The surface this nanobody covers is a patch of neighbouring helices and the loops beside them on a bacterial tetratricopeptide repeat protein, where nonpolar side chains lie among several acidic and a few basic ones. Every structure and binding effect described here is computed, and none is measured.

Target sequence: MNVDEHIQRARELLARNQPEMAESALSDAIDAAIAAEDIVLLTRARFALGELLFHQGRDAEAVPYLQAVVRTERVDGAVDVEVKASARMLRQIRGIEPRE

Starting nanobody: QVQLQESGGGLVQPGGSLRLSCAASGFTFRFYVMSWVRQAPGEGREWVSYIFGSGGFAYYADSVKGRFTIARDNVKNTLYLLMDSLKSDDTAVYYCARSRHFGEAARRREADIVWGQGTQVTVSS

In silico complex, binder last:
Amino acid sequence: MNVDEHIQRARELLARNQPEMAESALSDAIDAAIAAEDIVLLTRARFALGELLFHQGRDAEAVPYLQAVVRTERVDGAVDVEVKASARMLRQIRGIEPRE
Amino acid sequence: QVQLQESGGGLVQPGGSLRLSCAASGFTFRFYVMSWVRQAPGEGREWVSYIFGSGGFAYYADSVKGRFTIARDNVKNTLYLLMDSLKSDDTAVYYCARSRHFGEAARRREADIVWGQGTQVTVSS
Repeated sequence: MNVDEHIQRARELLARNQPEMAESALSDAIDAAIAAEDIVLLTRARFALGELLFHQGRDAEAVPYLQAVVRTERVDGAVDVEVKASARMLRQIRGIEPRE
Repeated sequence: QVQLQESGGGLVQPGGSLRLSCAASGFTFRFYVMSWVRQAPGEGREWVSYIFGSGGFAYYADSVKGRFTIARDNVKNTLYLLMDSLKSDDTAVYYCARSRHFGEAARRREADIVWGQGTQVTVSS
């Protein structure tokens, strides 16, 4: 199962209110991205897990995943959406921006 | 073969400094989370610090925050721990560890973790 299939499974599990299984699927997405040695897929998988943890209020656990995303250096813009969203979530965790 | 080799431990007086190194081989270093974990005599393992991929964000246990600095060199495939203001409570075997995940997620996937052999740090008055 590839990275995108794991992420889609997590989305489906969240839609069915199964967040613990969704978290497990996103952990599998990270494992698959590392096995593929693909930094773009790894960044997307880390973003998806970091975002899940953030929305659950699990800030201390979310921070390392979100920081890994914002530290991804790409000139092609492949993960710009994820980087921008992660930076915003990190500012909200730090109290620089309000949460909603 | 995946290998992690720690060095730089030793005997130091309170208030002193040490620099630990961990040479990594047999895997694509930049894709993994690298950690320092210590174990004092008669105690469990304490996850001291970890750092990911390109470097930058590092995580520290409260017991070492402000005194220890983790760093990685992805060209040399080497992990470092710079330890300042050492106390007797810092006496432990320090292990280099590789994982795919951070913090609690890594601990829940213990079979994924690759350990070095450890290096002894002794802080003695």

Residues are numbered sequentially along each chain, not by an antibody scheme. All three binding loops meet the target at the outset. In CDR1, T28, F31 and Y32 lie along target I34, E37, I39 and L42. In CDR2, Y50, F52 and F57 cover target P64, Q67 and A68. In CDR3, R100 and H101 sit on the target helix running through S27 and I34, F102 rests on target P64, Y65 and A68, and R108 pairs with target E23. Each candidate is made from the running best, initially this starting design.

With A58P + S99D + I113V, computed binding goes down sharply. None of these binder positions, one in CDR2 and two in CDR3, holds a steady contact beforehand, and afterwards the nanobody cannot be placed reliably. The contacts do not explain the loss, though a proline or a new charge might disturb the shape of the loops.

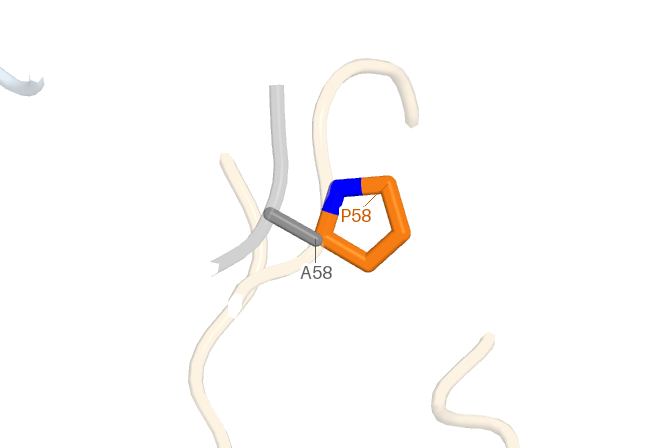
A58P, with the old side chain in gray and the new in orange; target residues, blue in close-ups, are too distant to appear here. In every panel, a dashed line is a polar contact in that particular model; the description keeps to bonds found in a majority of the models.

F31H is predicted to impair binding. In CDR1, the phenylalanine lies against target E37, I39 and L42. With histidine, the nanobody docks differently, and the new ring touches and hydrogen-bonds to target R88. A smaller, more polar ring is probably a poorer partner for the original, largely nonpolar patch.

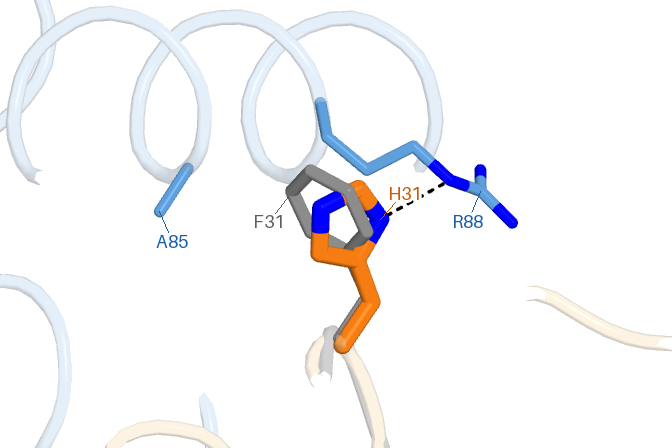
F31H beside target A85 and R88, with the old binder superimposed on the new pose.

Under R109S, the modelled interface deteriorates badly. This CDR3 arginine only grazes target S27 and D31, yet with serine no dependable pose emerges. Such light contact hardly accounts for the result, but a long, positive side chain may matter beside this acidic helix.

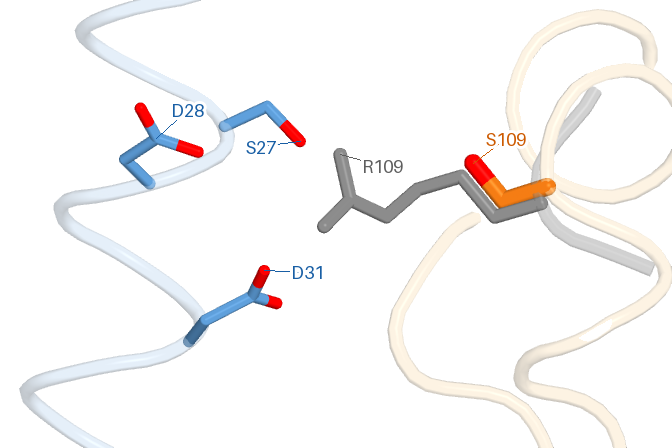
R109S with target S27, D28 and D31.

S54F leaves computed binding about level. The CDR2 serine just brushes target R71, whereas phenylalanine leans on target I39, and binder F52 gains contact with target R46 and Y65. Added contacts need not bring a net gain, and the starting design remains the running best.

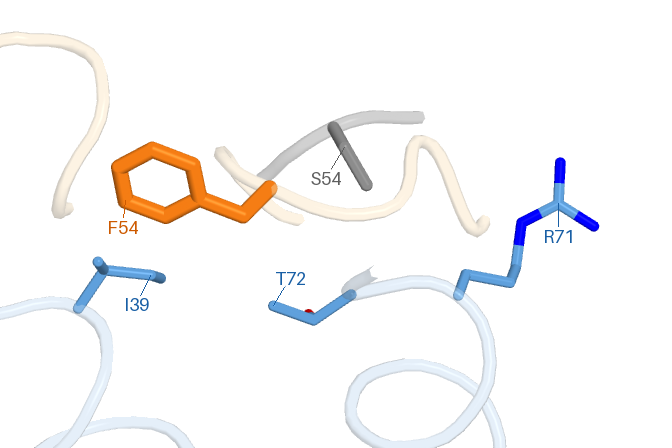
S54F with target I39, R71 and T72.

T28N + A58I + A105L is predicted to improve binding, and this candidate becomes the running best. N28 keeps the hydrogen bond and packing that threonine has with target E37, while binder position 58 still has no steady partner. At binder position 105, a faint touch on target Y65 gives way to leucine resting on target S27. Elsewhere, binder F52 reaches target R46 and binder R109 forms a salt bridge with target D28, although binder D112 comes near the like charge of target D31. No single substitution can be credited.

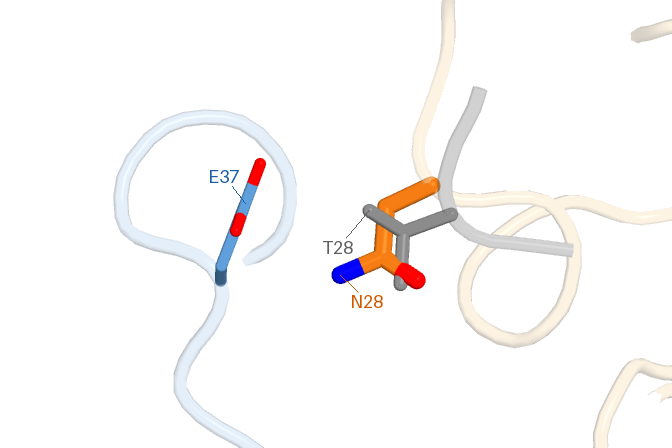
T28N beside target E37.

S54F + L105P + R109S sends computed binding far down. The pose shifts and F54 again meets target I39, but proline loses leucine's contact with target S27. Serine gives up arginine's hydrogen bond to that same residue and its salt bridges to target D28 and D31. R109S is a plausible cause, given its earlier effect alone, though proline may also strain CDR3.

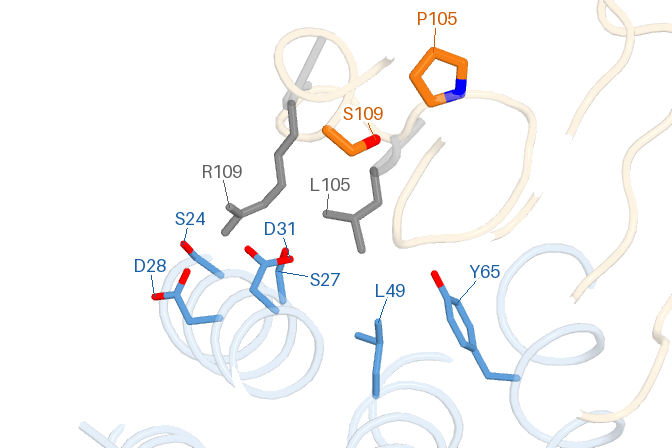
R109S and L105P with target S24, S27, D28, D31, L49 and Y65.

With S54N, the modelled interface improves, and the substitution is carried forward. Serine has no steady contact in the running best, whereas asparagine hydrogen-bonds to the backbone of target A68. The backbone of binder G56 gains a hydrogen bond to target Q67, while that of binder F102 loses its bond to target Y65. Since phenylalanine makes little difference in the starting design, the benefit here probably comes from a polar group with more reach, rather than from bulk.

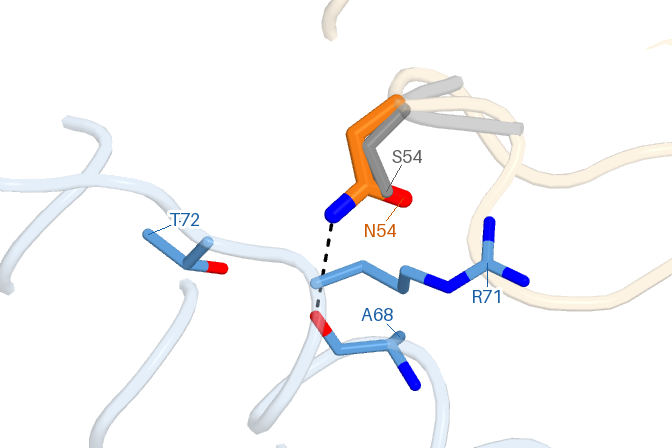
S54N with target A68, R71 and T72.

F31D is predicted to impair binding severely. The phenylalanine now lies on target E37, D38 and I39, and aspartate leaves the nanobody without a credible pose. It removes the ring and would put negative charge beside acidic residues. Together with the histidine result, this suggests that the site prefers a large nonpolar surface.

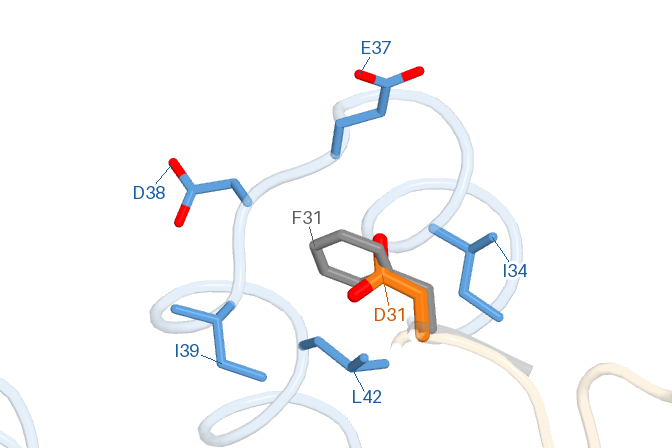
F31D with target I34, E37, D38, I39 and L42.

After R109N, computed binding goes down. Arginine hydrogen-bonds to target S27 and forms salt bridges with target D28 and D31, while asparagine holds no steady contact. A neutral amide apparently lacks the length and charge to stand in for it.

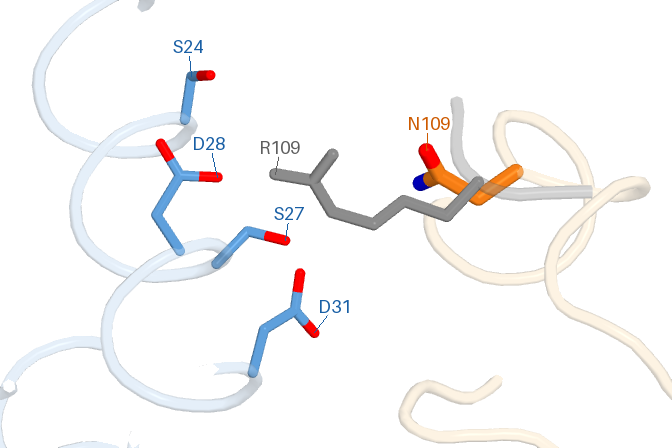
R109N with target S24, S27, D28 and D31.

F52M is predicted to improve binding and joins the running best. Methionine keeps this CDR2 position against target P64, Y65 and A68 but lets go of target R46. Binder F102 regains its backbone hydrogen bond to target Y65; on the other hand, binder G55 loses a backbone bond to target R71, and binder R108 approaches the like charge of target R58. A flexible nonpolar chain may fit better than a rigid ring on a patch shared with binder F102.

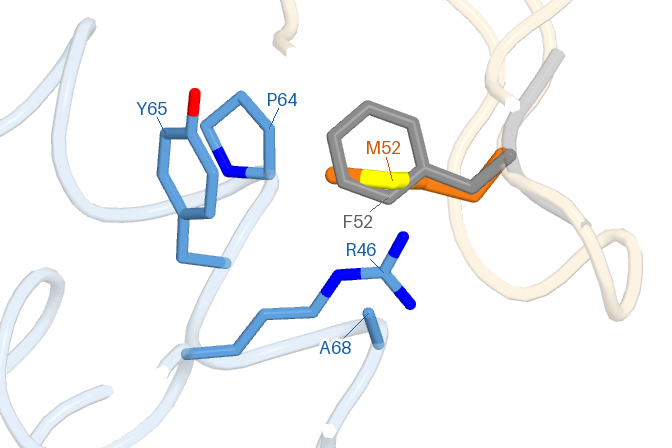
F52M with target R46, P64, Y65 and A68.

With E104D, the modelled interface deteriorates. The CDR3 glutamate only skims target E61, whereas aspartate holds its negative charge close to it. The shorter chain probably has less freedom to turn away, so even a conservative substitution can introduce repulsion.

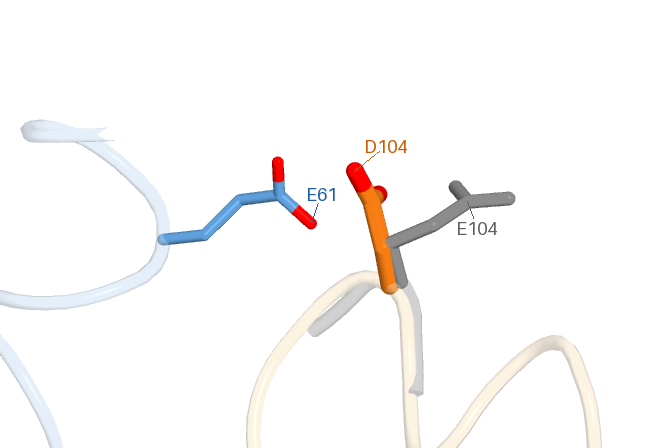
E104D beside target E61.

R109G brings computed binding down steeply. Glycine loses the hydrogen bond to target S27 and the salt bridges to target D28 and D31, and binder F102 loses its backbone bond to target Y65. A new salt bridge from binder R100 to target D31 does not compensate. Serine, asparagine and glycine all lack arginine's reach and charge, which is the likeliest common explanation.

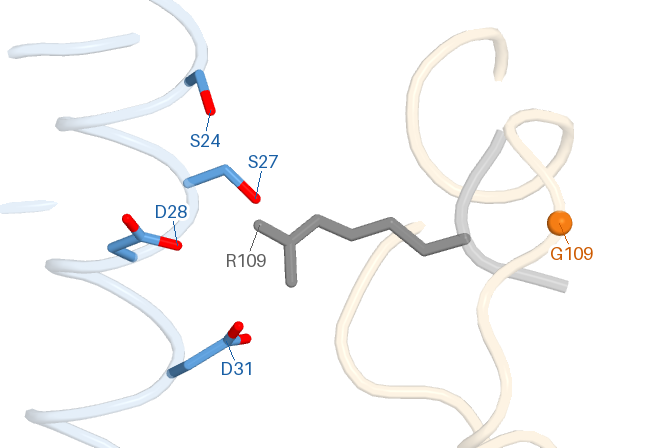
R109G with target S24, S27, D28 and D31.

F31H + G55Y + H101S is predicted to impair binding greatly, and no reliable pose is found. Beforehand, binder F31 rests on target E37, D38 and L42, and binder G55 lightly touches target R71. Binder H101 lies against target S27 and I30 and hydrogen-bonds to target S27 and D31. F31H is unfavorable alone in the starting design, but the share of each substitution here is unknown.

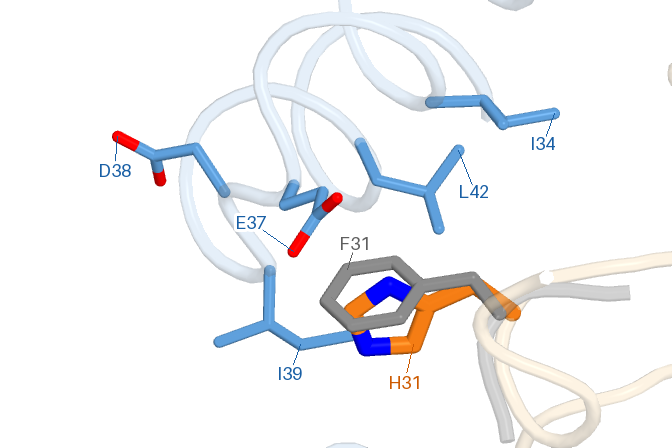
F31H with target I34, E37, D38, I39 and L42.

Under Y32K + N54D + F57R, the modelled interface deteriorates drastically, leaving the nanobody's placement uncertain. In the running best, Y32 covers target I34, N54 hydrogen-bonds to the backbone of target R71, and F57 spans target V63, P64 and Q67. Charged chains probably suit those mostly nonpolar spots poorly, and aspartate cannot donate a hydrogen bond as asparagine can. These effects cannot be separated.

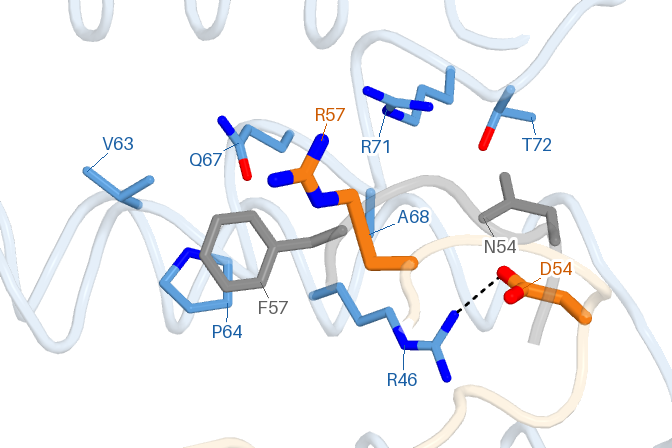
F57R and N54D with target R46, V63, P64, Q67, A68, R71 and T72.

With L105I, computed binding goes up, giving a new running best. Leucine rests on target S27, but isoleucine settles against target L53 and Y65, plausibly better company for a hydrophobic side chain. Binder H101 gains a hydrogen bond to target Y65 and loses its bond to target D31, and the backbone of binder G56 bonds to target R71. Binder R109 loses its salt bridge to target D28, so that particular pairing appears dispensable here.

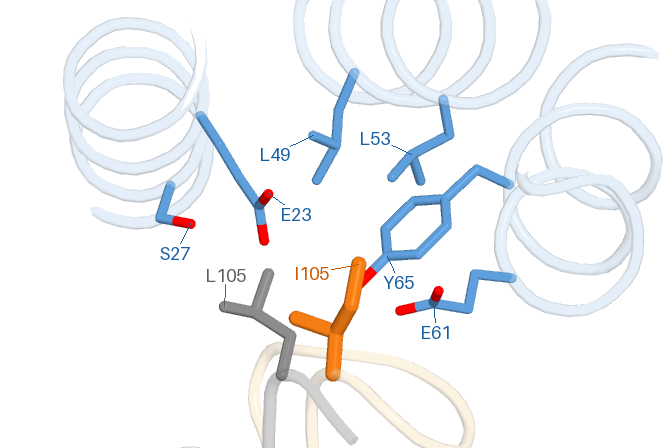
L105I with target E23, S27, L49, L53, E61 and Y65.

R100S + F102L + R109Y is predicted to impair binding heavily. In CDR3, R100 lies along target D31 and I34 and forms a salt bridge with the aspartate, to which serine offers only a hydrogen bond. L102 keeps phenylalanine's contacts with target P64 and Y65 but not those with target R46 and A68. Y109 rests on target S27, which arginine by now only grazes. Binder H101 gains a hydrogen bond to target S27, and binder N54 loses its bond to target R71. The smaller side chains may cover too little surface, though no substitution is isolated.

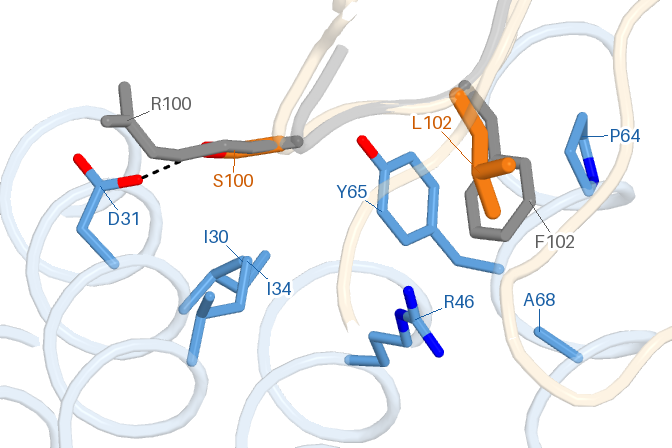
F102L and R100S with target I30, D31, I34, R46, P64, Y65 and A68.

After E104R, computed binding goes down. Glutamate lies against target E61, while arginine forms salt bridges with target E23 and E61 but also nears the positive target R58. Binder F31 and F57 gain some packing, binder N54 moves its hydrogen bond from the backbone of target R71 to that of A68, and binder G56 and H101 lose their bonds to target R71 and Y65, respectively. Repulsion and rearrangement may outweigh the new salt bridges.

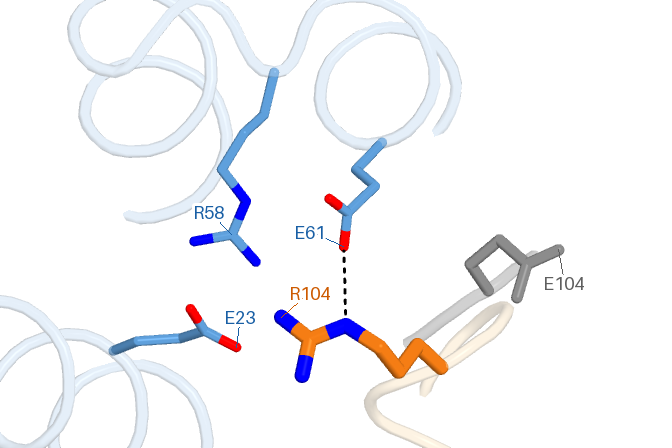
E104R with target E23, R58 and E61.

F57Y leaves the modelled interface essentially unchanged, and the running best stands. Either ring lies on target P64 and Q67, so the added hydroxyl seems to be tolerated without contributing.

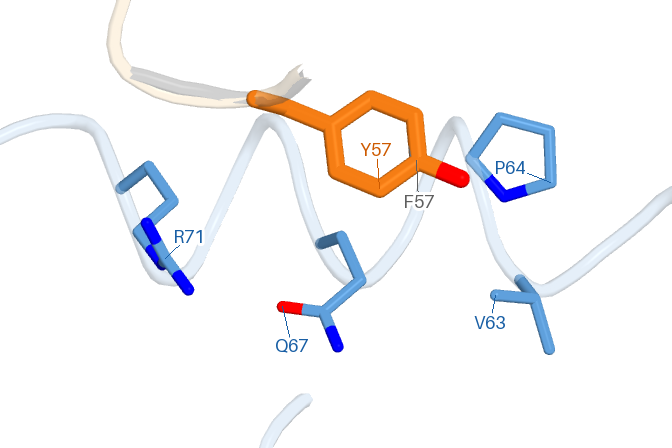
F57Y with target V63, P64, Q67 and R71.

The overall best design carries T28N + F52M + S54N + A58I + A105I, with position 105 reached by way of leucine. Its predicted binding is far better than that of the starting design, and its interface is modelled with confidence.

Final nanobody: QVQLQESGGGLVQPGGSLRLSCAASGFNFRFYVMSWVRQAPGEGREWVSYIMGNGGFIYYADSVKGRFTIARDNVKNTLYLLMDSLKSDDTAVYYCARSRHFGEIARRREADIVWGQGTQVTVSS

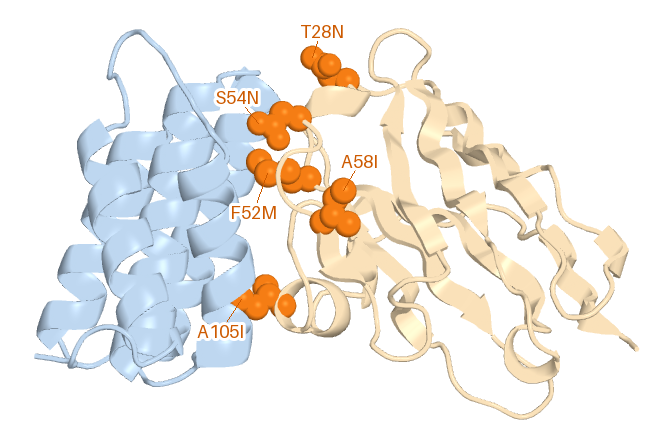
The whole final complex, with the target in pale blue, the binder in pale orange and the side chains that differ from the start as orange spheres.

Against this target, the predictions favor a nonpolar centre, with binder M52, F57 and F102 covering the target helix from P64 to A68, and binder I105 against target L53 and Y65. Shape appears to matter: on the binder, methionine is preferred to phenylalanine at 52 and isoleucine to leucine at 105, while phenylalanine and tyrosine serve about equally at 57. In CDR1, the predictions favor keeping F31 on the target loop at E37 and D38. Binder Y32 on target I34, and binder R100 and H101 along the same helix, also carry the modelled interface, although they, like F102, are changed only in combinations.

Around that centre, the predictions favor polar side chains of suitable length on the binder: asparagine at 54 to reach the target backbone, glutamate rather than aspartate or arginine at 104, and arginine at 109 near the acidic helix, even though its contact in the final design is faint. Binder N28 hydrogen-bonds to target E37 and binder R108 pairs with target E23 and E61, but neither is tested alone. The predictions argue against polar or acidic replacements for binder F31, short neutral residues at binder position 109, and new charges that land beside like charges on the target, even when they also make salt bridges.